Target, isoform 2 of GLIPR1-like protein 2: MEAARPFAREWRAQSLPLAVGGVLKLRLCELWLLLLGSSLNARFLPDEEDVDFINEYVNLHNELRGDVIPRGSNLRFMTWDVALSRTARAWGKKCLFTHNIYLQDVQMVHPKFYGIGENMWVGPENEFTASIAIRSWHAEKKMYNFENGSCSGDCSNYIQLVWDHSYKVGCAVTPCSKIGHIIHAAIFICNYAPGGTLTRRPYEPGIFCTRCGRRDKCTDFLCSKIKKINMKKMHNGLDKKNKRLNTSFLWSC

Starting design, a 63-residue minibinder: SIAALEEKIFFYAMRIDVPEAYLADPDSGLTPEEAREVRAQLAEARRQFRYYFREYLKEVRKQ

Predicted structure:
């Protein structure tokens, strides 16, 4: 667990200097803007509800999962989960390079799943792409010894990326004024269900799809209960619900 | 403290935002019983959010 040192109050440190007489209102507006959705800077980074970016995130995960070395027999095909994406969005707005401390609350995050996994990437905002971030997690494989399950550093992002049982993913990228020494940073978070653990190797080696569930199909070397999915329809009416919530909070500002 | 209240507000804002996604998403696969449980948790989260938000406003006004 080599998480970056939490920059306590990094979330608040992103606030603009405040005039003394307006402190109460400005603090409330800053808090609610951070909670209600993407900041104004989010228009320069992928919107987590944009179908094209959703498809890119999902396709990159499934590409890497289908091409594992050694070959895997039981990895599941991942599909998007809006609630996991919102979990990632909410935590990302804290602008802390530390794992979400609320993931253990299964009832908060996902009513059907026990254990939610998390991968995090931080870097300069202008350098962010989904490919850079997700492939940086995969690159931890270089430190991982699949034969005995040991790691010479931090392999937790790789282990989660190729975790056989994980079949839901949701991601968000958030602009941050500063994280650690990085000015104008971006933090990219993906949450997974079921989450991976460090108690075993991430998957069973063998010929692809030979250890799928009874009714599973084999899609791009992965176990799937449904046909290979173009995720063009994963975006739904959730934006309208956010709009109602945003309207309620606007009256406080 | 103000920081503690802000953390409570953050926690319950997330406990509202996430379950709303599950209820609105036709692909979530919630059974009627699961959806009822999620709606109950959502109602409680809204109540707690309002409580801590009000306590936050009281505390900030003292400063």
């Amino acid at each position: 667990m080599e998480a970056a040192r939490p920059f306590a109050r990094e979330w608040r440190a992103q606030s603009l200097p405040l005039a003394v007489g307006g402190v109460l209102k400005l603090r409330l507006c800053e808090l609610w803007l951070l909670l209600l959705g993407s900041s104004l800077n989010a228009r320069f980074l992928p919107d987590e509800e944009d179908v094209d970016f959703i498809n890119e995130y999902v396709n990159l995960h499934n590409e890497l999962r289908g091409d594992v070395i050694p070959r895997g027999s039981n990895l599941r095909f991942m599909t998007w989960d809006v609630a996991l994406s919102r979990t990632a969005r909410a935590w990302g707005k804290k602008c802390l390079f530390t794992h979400n401390i609320y993931l253990q609350d299964v009832q908060m995050v996902h009513p059907k799943f026990y254990g939610i996994g998390e991968n995090m990437w931080v870097g300069p905002e202008n350098e962010f792409t989904a490919s850079i971030a997700i492939r940086s997690w995969h690159a931890e494989k270089k430190m991982y010894n699949f034969e005995n399950g040991s790691c010479s550093g931090d392999c937790s992002n790789y282990i989660q990326l190729v975790w056989d049982h994980s079949y839901k993913v949701g991601c968000a990228v958030t602009p941050c004024s500063k994280i650690g020494h990085i000015i104008h940073a971006a933090i990219f978070i993906c949450n997974y269900a079921p989450g991976g653990t460090l108690t075993r190797r991430p998957y069973e080696p063998g010929i692809f799809c030979t250890r799928c569930g009874r009714r599973d199909k084999c899609t791009d070397f992965l176990c799937s209960k449904i046909k290979k999915i173009n995720m063009k329809k994963m975006h739904n009416g959730l934006d309208k619900k956010n709009k109602r919530l945003n309207t309620s909070f606007l009256w406080s500002c | 403290s103000i920081a503690a209240l802000e953390e409570k507000i953050f926690f319950y804002a997330m406990r509202i935002d996430v379950p709303e996604a599950y209820l609105a998403d036709p692909d979530s696969g919630l059974t009627p019983e699961e959806a009822r449980e999620v709606r109950a948790q959502l109602a409680e989260a809204r109540r707690q959010f309002r409580y801590y938000f009000r306590e936050y406003l009281k505390e900030v006004r003292k400063q």

The site is mostly helical, with target residues V82 to K94 lying beside loops that carry Y102 and V109 to K112. The binder meets it mainly through its first helix, with added contacts from its loop and second helix. All structures and binding changes here are computed, not observed.

Trial 1 changes F to M at position 10 and F to K at position 53. The variant's predicted grip on the target loosens sharply. Binder F10 lies against target A90, W91, K94 and Y102, while F53 has no consistent contact. The variant cannot be placed reliably. Trading a broad ring for a flexible chain may matter, but the two mutations cannot be separated.

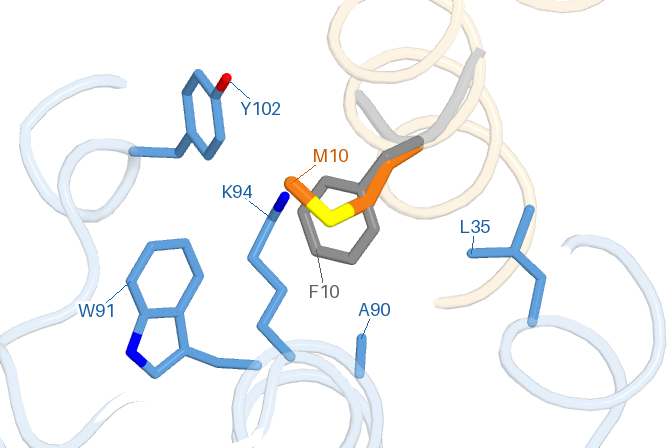
F to M at position 10, overlaid on the earlier pose near target A90, W91, K94 and Y102, with the old side chain gray, the new one orange and target residues blue. The close-ups each come from a single predicted structure, whose polar contacts are dashed; only those that persist from model to model count as bonds in the text.

Trial 2 changes E to R at position 7 and E to H at position 34. My guess from the prediction is that the pair greatly weakens binding. Binder E7 forms a salt bridge with target K94 and a hydrogen bond with Y102, and binder E34 pairs with target K112. Both lysines lose an acidic partner, which may be why no dependable pose emerges.

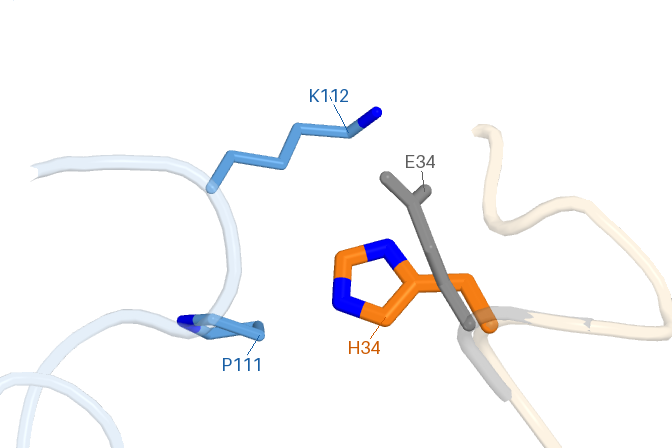
E to H at position 34, overlaid on the earlier pose near target P111 and K112.

Trial 3 changes F to K at position 11. Under this mutation, predicted affinity goes far down. The phenylalanine rests on target Y102, and with lysine the binder's placement becomes uncertain. A charged chain is probably a poor substitute for contact between aromatic rings.

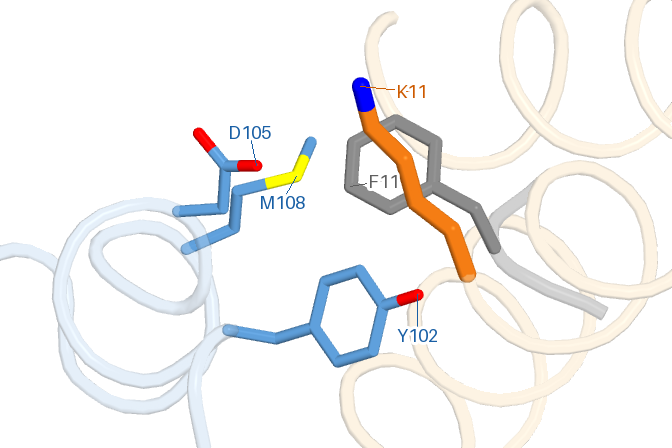
F to K at position 11, with target Y102, D105 and M108.

Trial 4 changes D to S at position 17. Were the binder to take this on, the expected result would be a loss of binding. The aspartate bridges target R86 and R89, whereas neutral serine holds no lasting contact. The pose moves, and binder F49 finds target W32 as binder V18 leaves target T87. The arginine pair seems to need a negative charge.

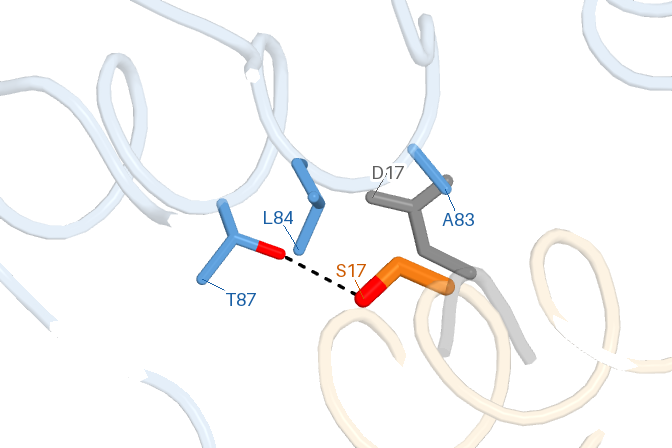
D to S at position 17, with the old binder overlaid on the new pose near target A83, L84 and T87.

Trial 5 evaluates E to Q at position 7 with D to E at position 25. This binder is predicted to bind far more weakly than the running best, and has no reliable pose. Glutamine can hydrogen-bond but cannot form the salt bridge to target K94. Binder D25, in the loop, only grazes target V82. I suspect position 7, though this pair cannot establish that.

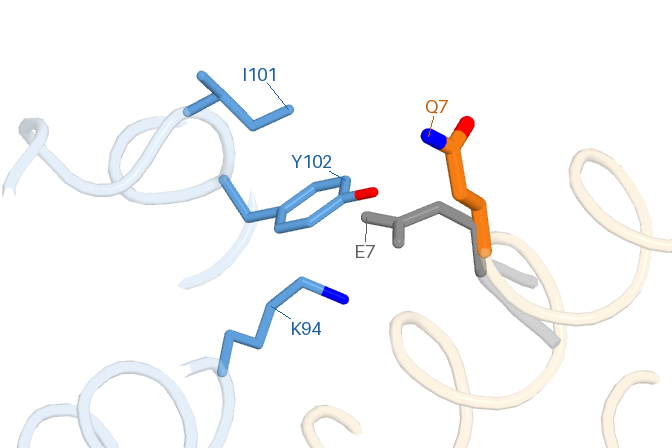
E to Q at position 7, with target K94, I101 and Y102.

Trial 6 changes E to K at position 7. As a result, much predicted affinity is lost. A positive side chain replaces the partner of target K94 and Y102, and the pose is again unresolved. All three replacements for E7 remove its negative charge, so that charge is the likely requirement.

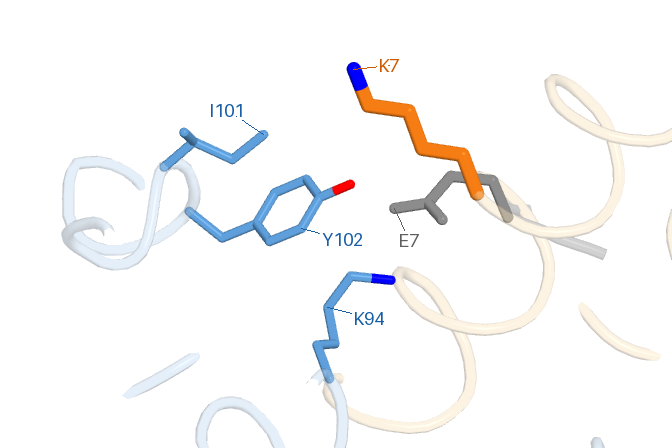
E to K at position 7, with target K94, I101 and Y102.

Trial 7 changes F to W at position 10. The variant's modelled grip on the target tightens. Tryptophan keeps the packing against target A90, W91, K94 and Y102 and adds a hydrogen bond to the A90 backbone. Its ring NH, which phenylalanine lacks, plausibly explains the gain. The pose adjusts, taking binder M14 off target Y102. This variant becomes the running best.

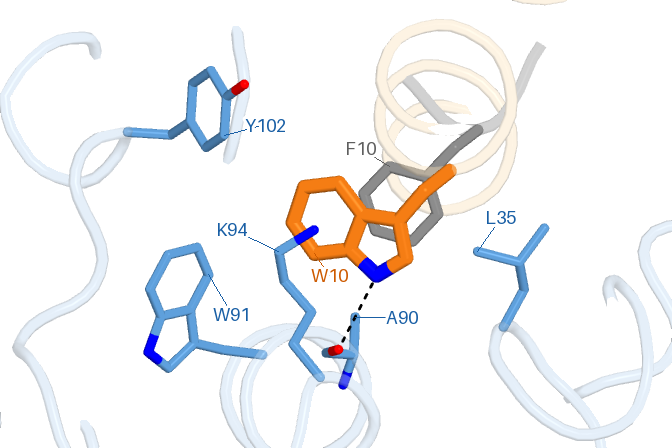
F to W at position 10, with target L35, A90, W91, K94 and Y102.

Trial 8 changes A to P at position 13. My guess, going by the computation, is that this severely weakens binding. The alanine sits against target L36, and the proline variant finds no convincing placement. Proline lacks a backbone NH and probably distorts the first helix amid its contact residues.

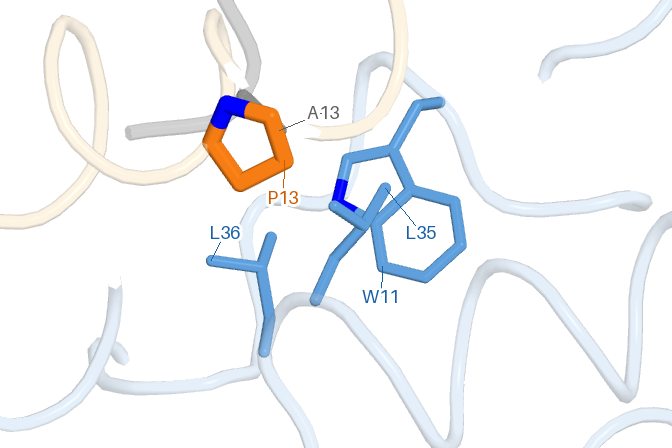
A to P at position 13, overlaid on the earlier pose near target W11, L35 and L36.

Trial 9 changes S to A at position 28 and V to L at position 60. Under these mutations, predicted affinity goes up. Loop residue 28 brushes target K112 before and after, and residue 60, in the second helix, has no persistent contact in either form. The pose changes, but the contacts neither explain the gain nor assign it to one mutation. Both carry forward into the running best.

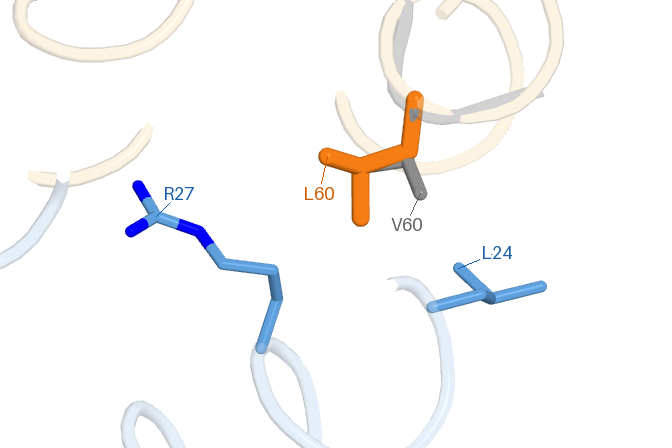
V to L at position 60, with the old binder overlaid on the new pose near target L24 and R27.

Trial 10 changes W back to F at position 10. Were the binder to revert, the predicted result would be a loss of binding. Both rings touch target L35, A90, W91, K94 and Y102, but the hydrogen bond to the A90 backbone disappears. Binder M14 and A21 pick up target Y102 and A83 respectively, without making up the loss. This supports a role for the tryptophan NH.

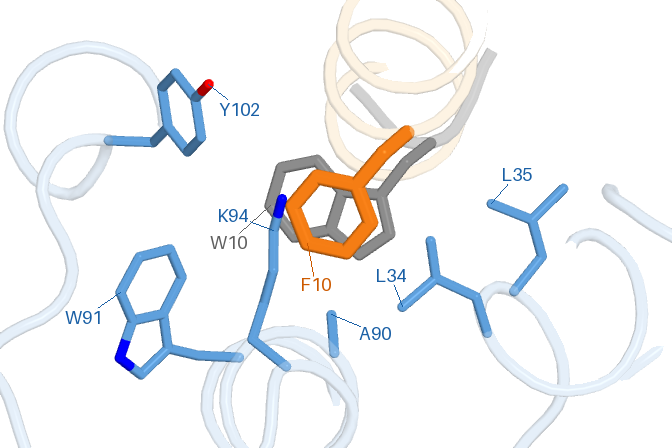
W to F at position 10, with target L34, L35, A90, W91, K94 and Y102.

Trial 11 evaluates E to K at position 6. This binder is expected to bind more weakly than the running best. The glutamate has no regular partner, while lysine leans on target W11. The binder repositions, bringing its W10 and A13 against target W251 and its D17 to target T247. These added contacts do not explain the decline, though reversing a charge near target R27 might.

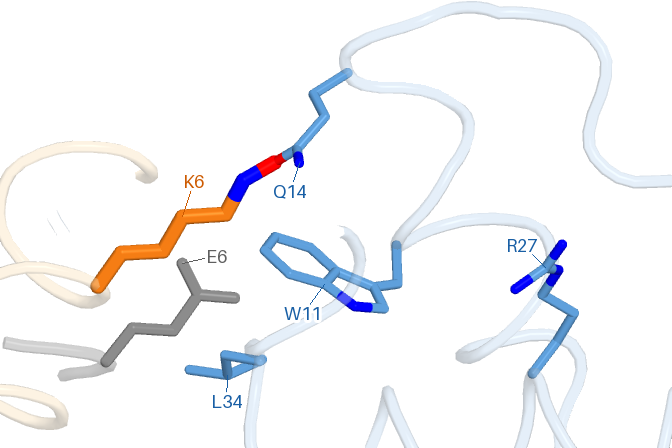
E to K at position 6, with target W11, Q14, R27 and L34.

Trial 12 changes I to A at position 2. As a result, computed affinity is lost. Isoleucine, at the start of the first helix, packs against target R12, which alanine hardly reaches. Binder A21 gains target A83 as the pose moves, but the lost nonpolar bulk appears to count for more.

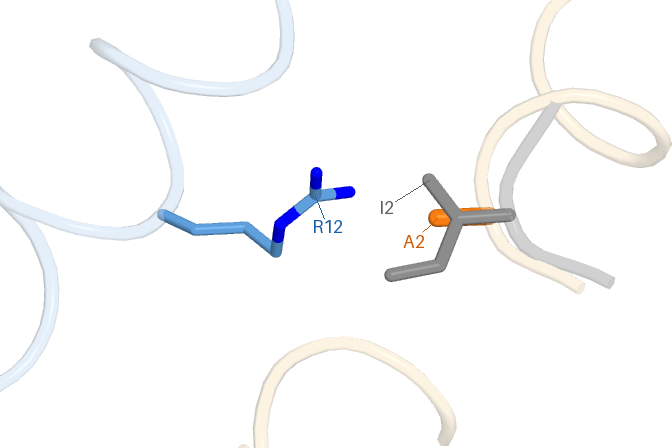
I to A at position 2, with the old binder overlaid on the new pose near target R12.

Trial 13 changes M to I at position 14. The variant's predicted grip loosens. Isoleucine keeps target A90 and adds M108, and the altered pose gains contacts elsewhere, including a salt bridge from binder E34 to target K112. However, binder V18 comes off target A83 and R86. Branching close to the backbone may seat the helix less well than flexible methionine does.

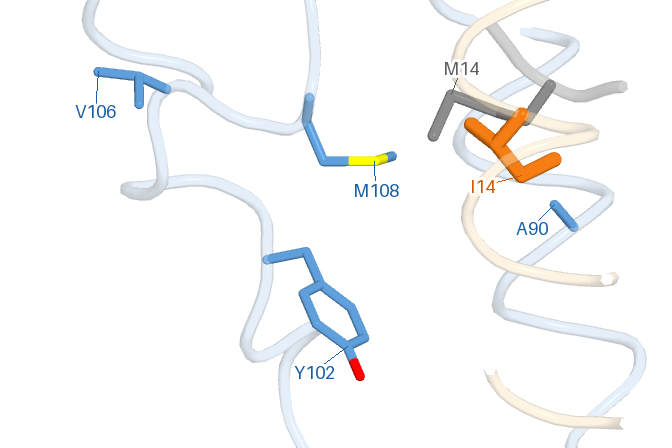
M to I at position 14, with target A90, Y102, V106 and M108.

Trial 14 changes I to A at position 9. My guess from the model is that this weakens binding. Isoleucine lies against target L31, whereas alanine keeps no firm contact and the pose drifts. A methyl group is probably too short to cover this hydrophobic spot.

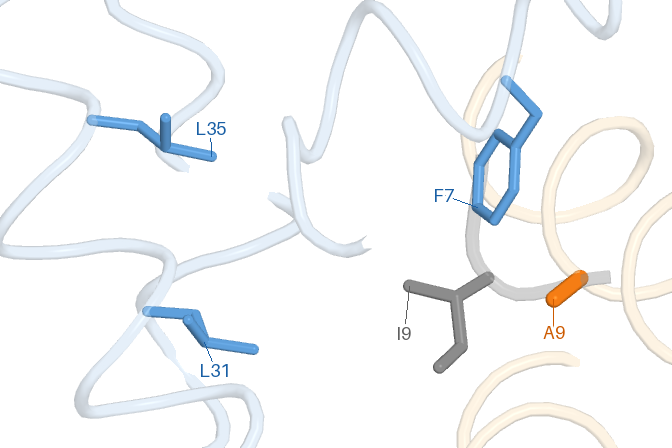
I to A at position 9, with target F7, L31 and L35.

Trial 15 changes P to F at position 19. Under this mutation, predicted affinity goes up. Proline only skims target V109, while phenylalanine packs against target P111. In the adjusted pose, binder M14, Y22 and L57 reach target V109, K112 and Q14 respectively. Aromatic rings stack well on proline, and removing the binder's own proline may also steady its helix. The mutation is kept.

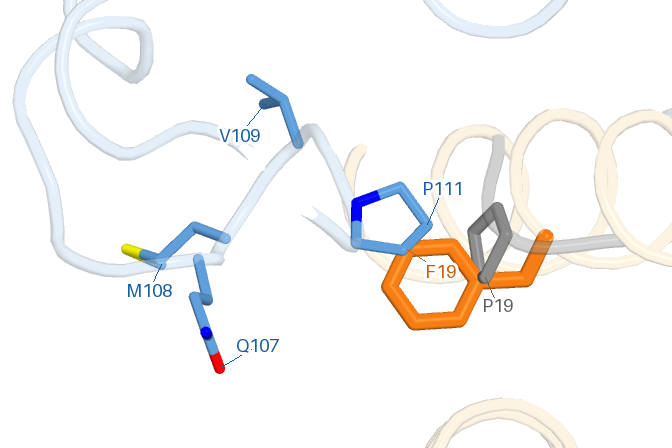
P to F at position 19, with target Q107, M108, V109 and P111.

The trial 15 variant is the best overall, carrying W10, F19, A28 and L60. It is predicted to bind far better than the start, with a confidently modelled interface.

Final design: SIAALEEKIWFYAMRIDVFEAYLADPDAGLTPEEAREVRAQLAEARRQFRYYFREYLKELRKQ

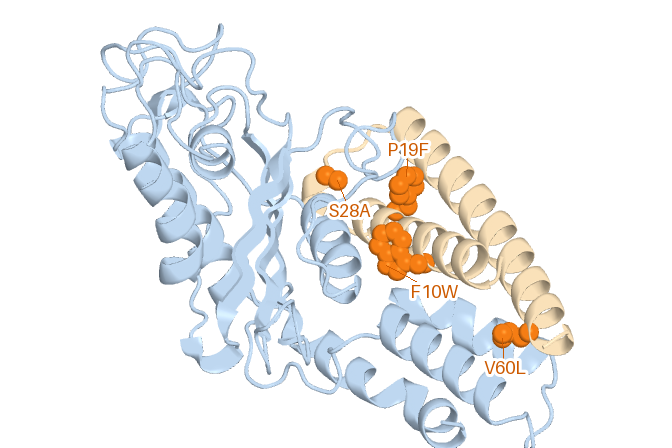
The final complex, with the target pale blue, the binder pale orange and side chains that differ from the start as orange spheres.

The predictions favor a first helix with a hydrophobic face and well-placed acids. They favor tryptophan at binder position 10, packing by target W91 and hydrogen-bonding to the A90 backbone, and phenylalanines at 11 and 19 against target Y102 and P111. Binder E7 serves target K94 and Y102, and binder D17 serves target R86 and R89. Methionine is preferred to isoleucine at 14, and isoleucine to alanine at 2 and 9.

In the final model, binder E6 and E34 also pair with target R27 and K112. Binder F49, F53, Y56, L57 and L60 cover the target's N-terminal helices, though none is tested alone. The predictions argue against removing or reversing the acidic charges, putting lysine at 11, shrinking the nonpolar contacts or placing proline in the middle of the first helix.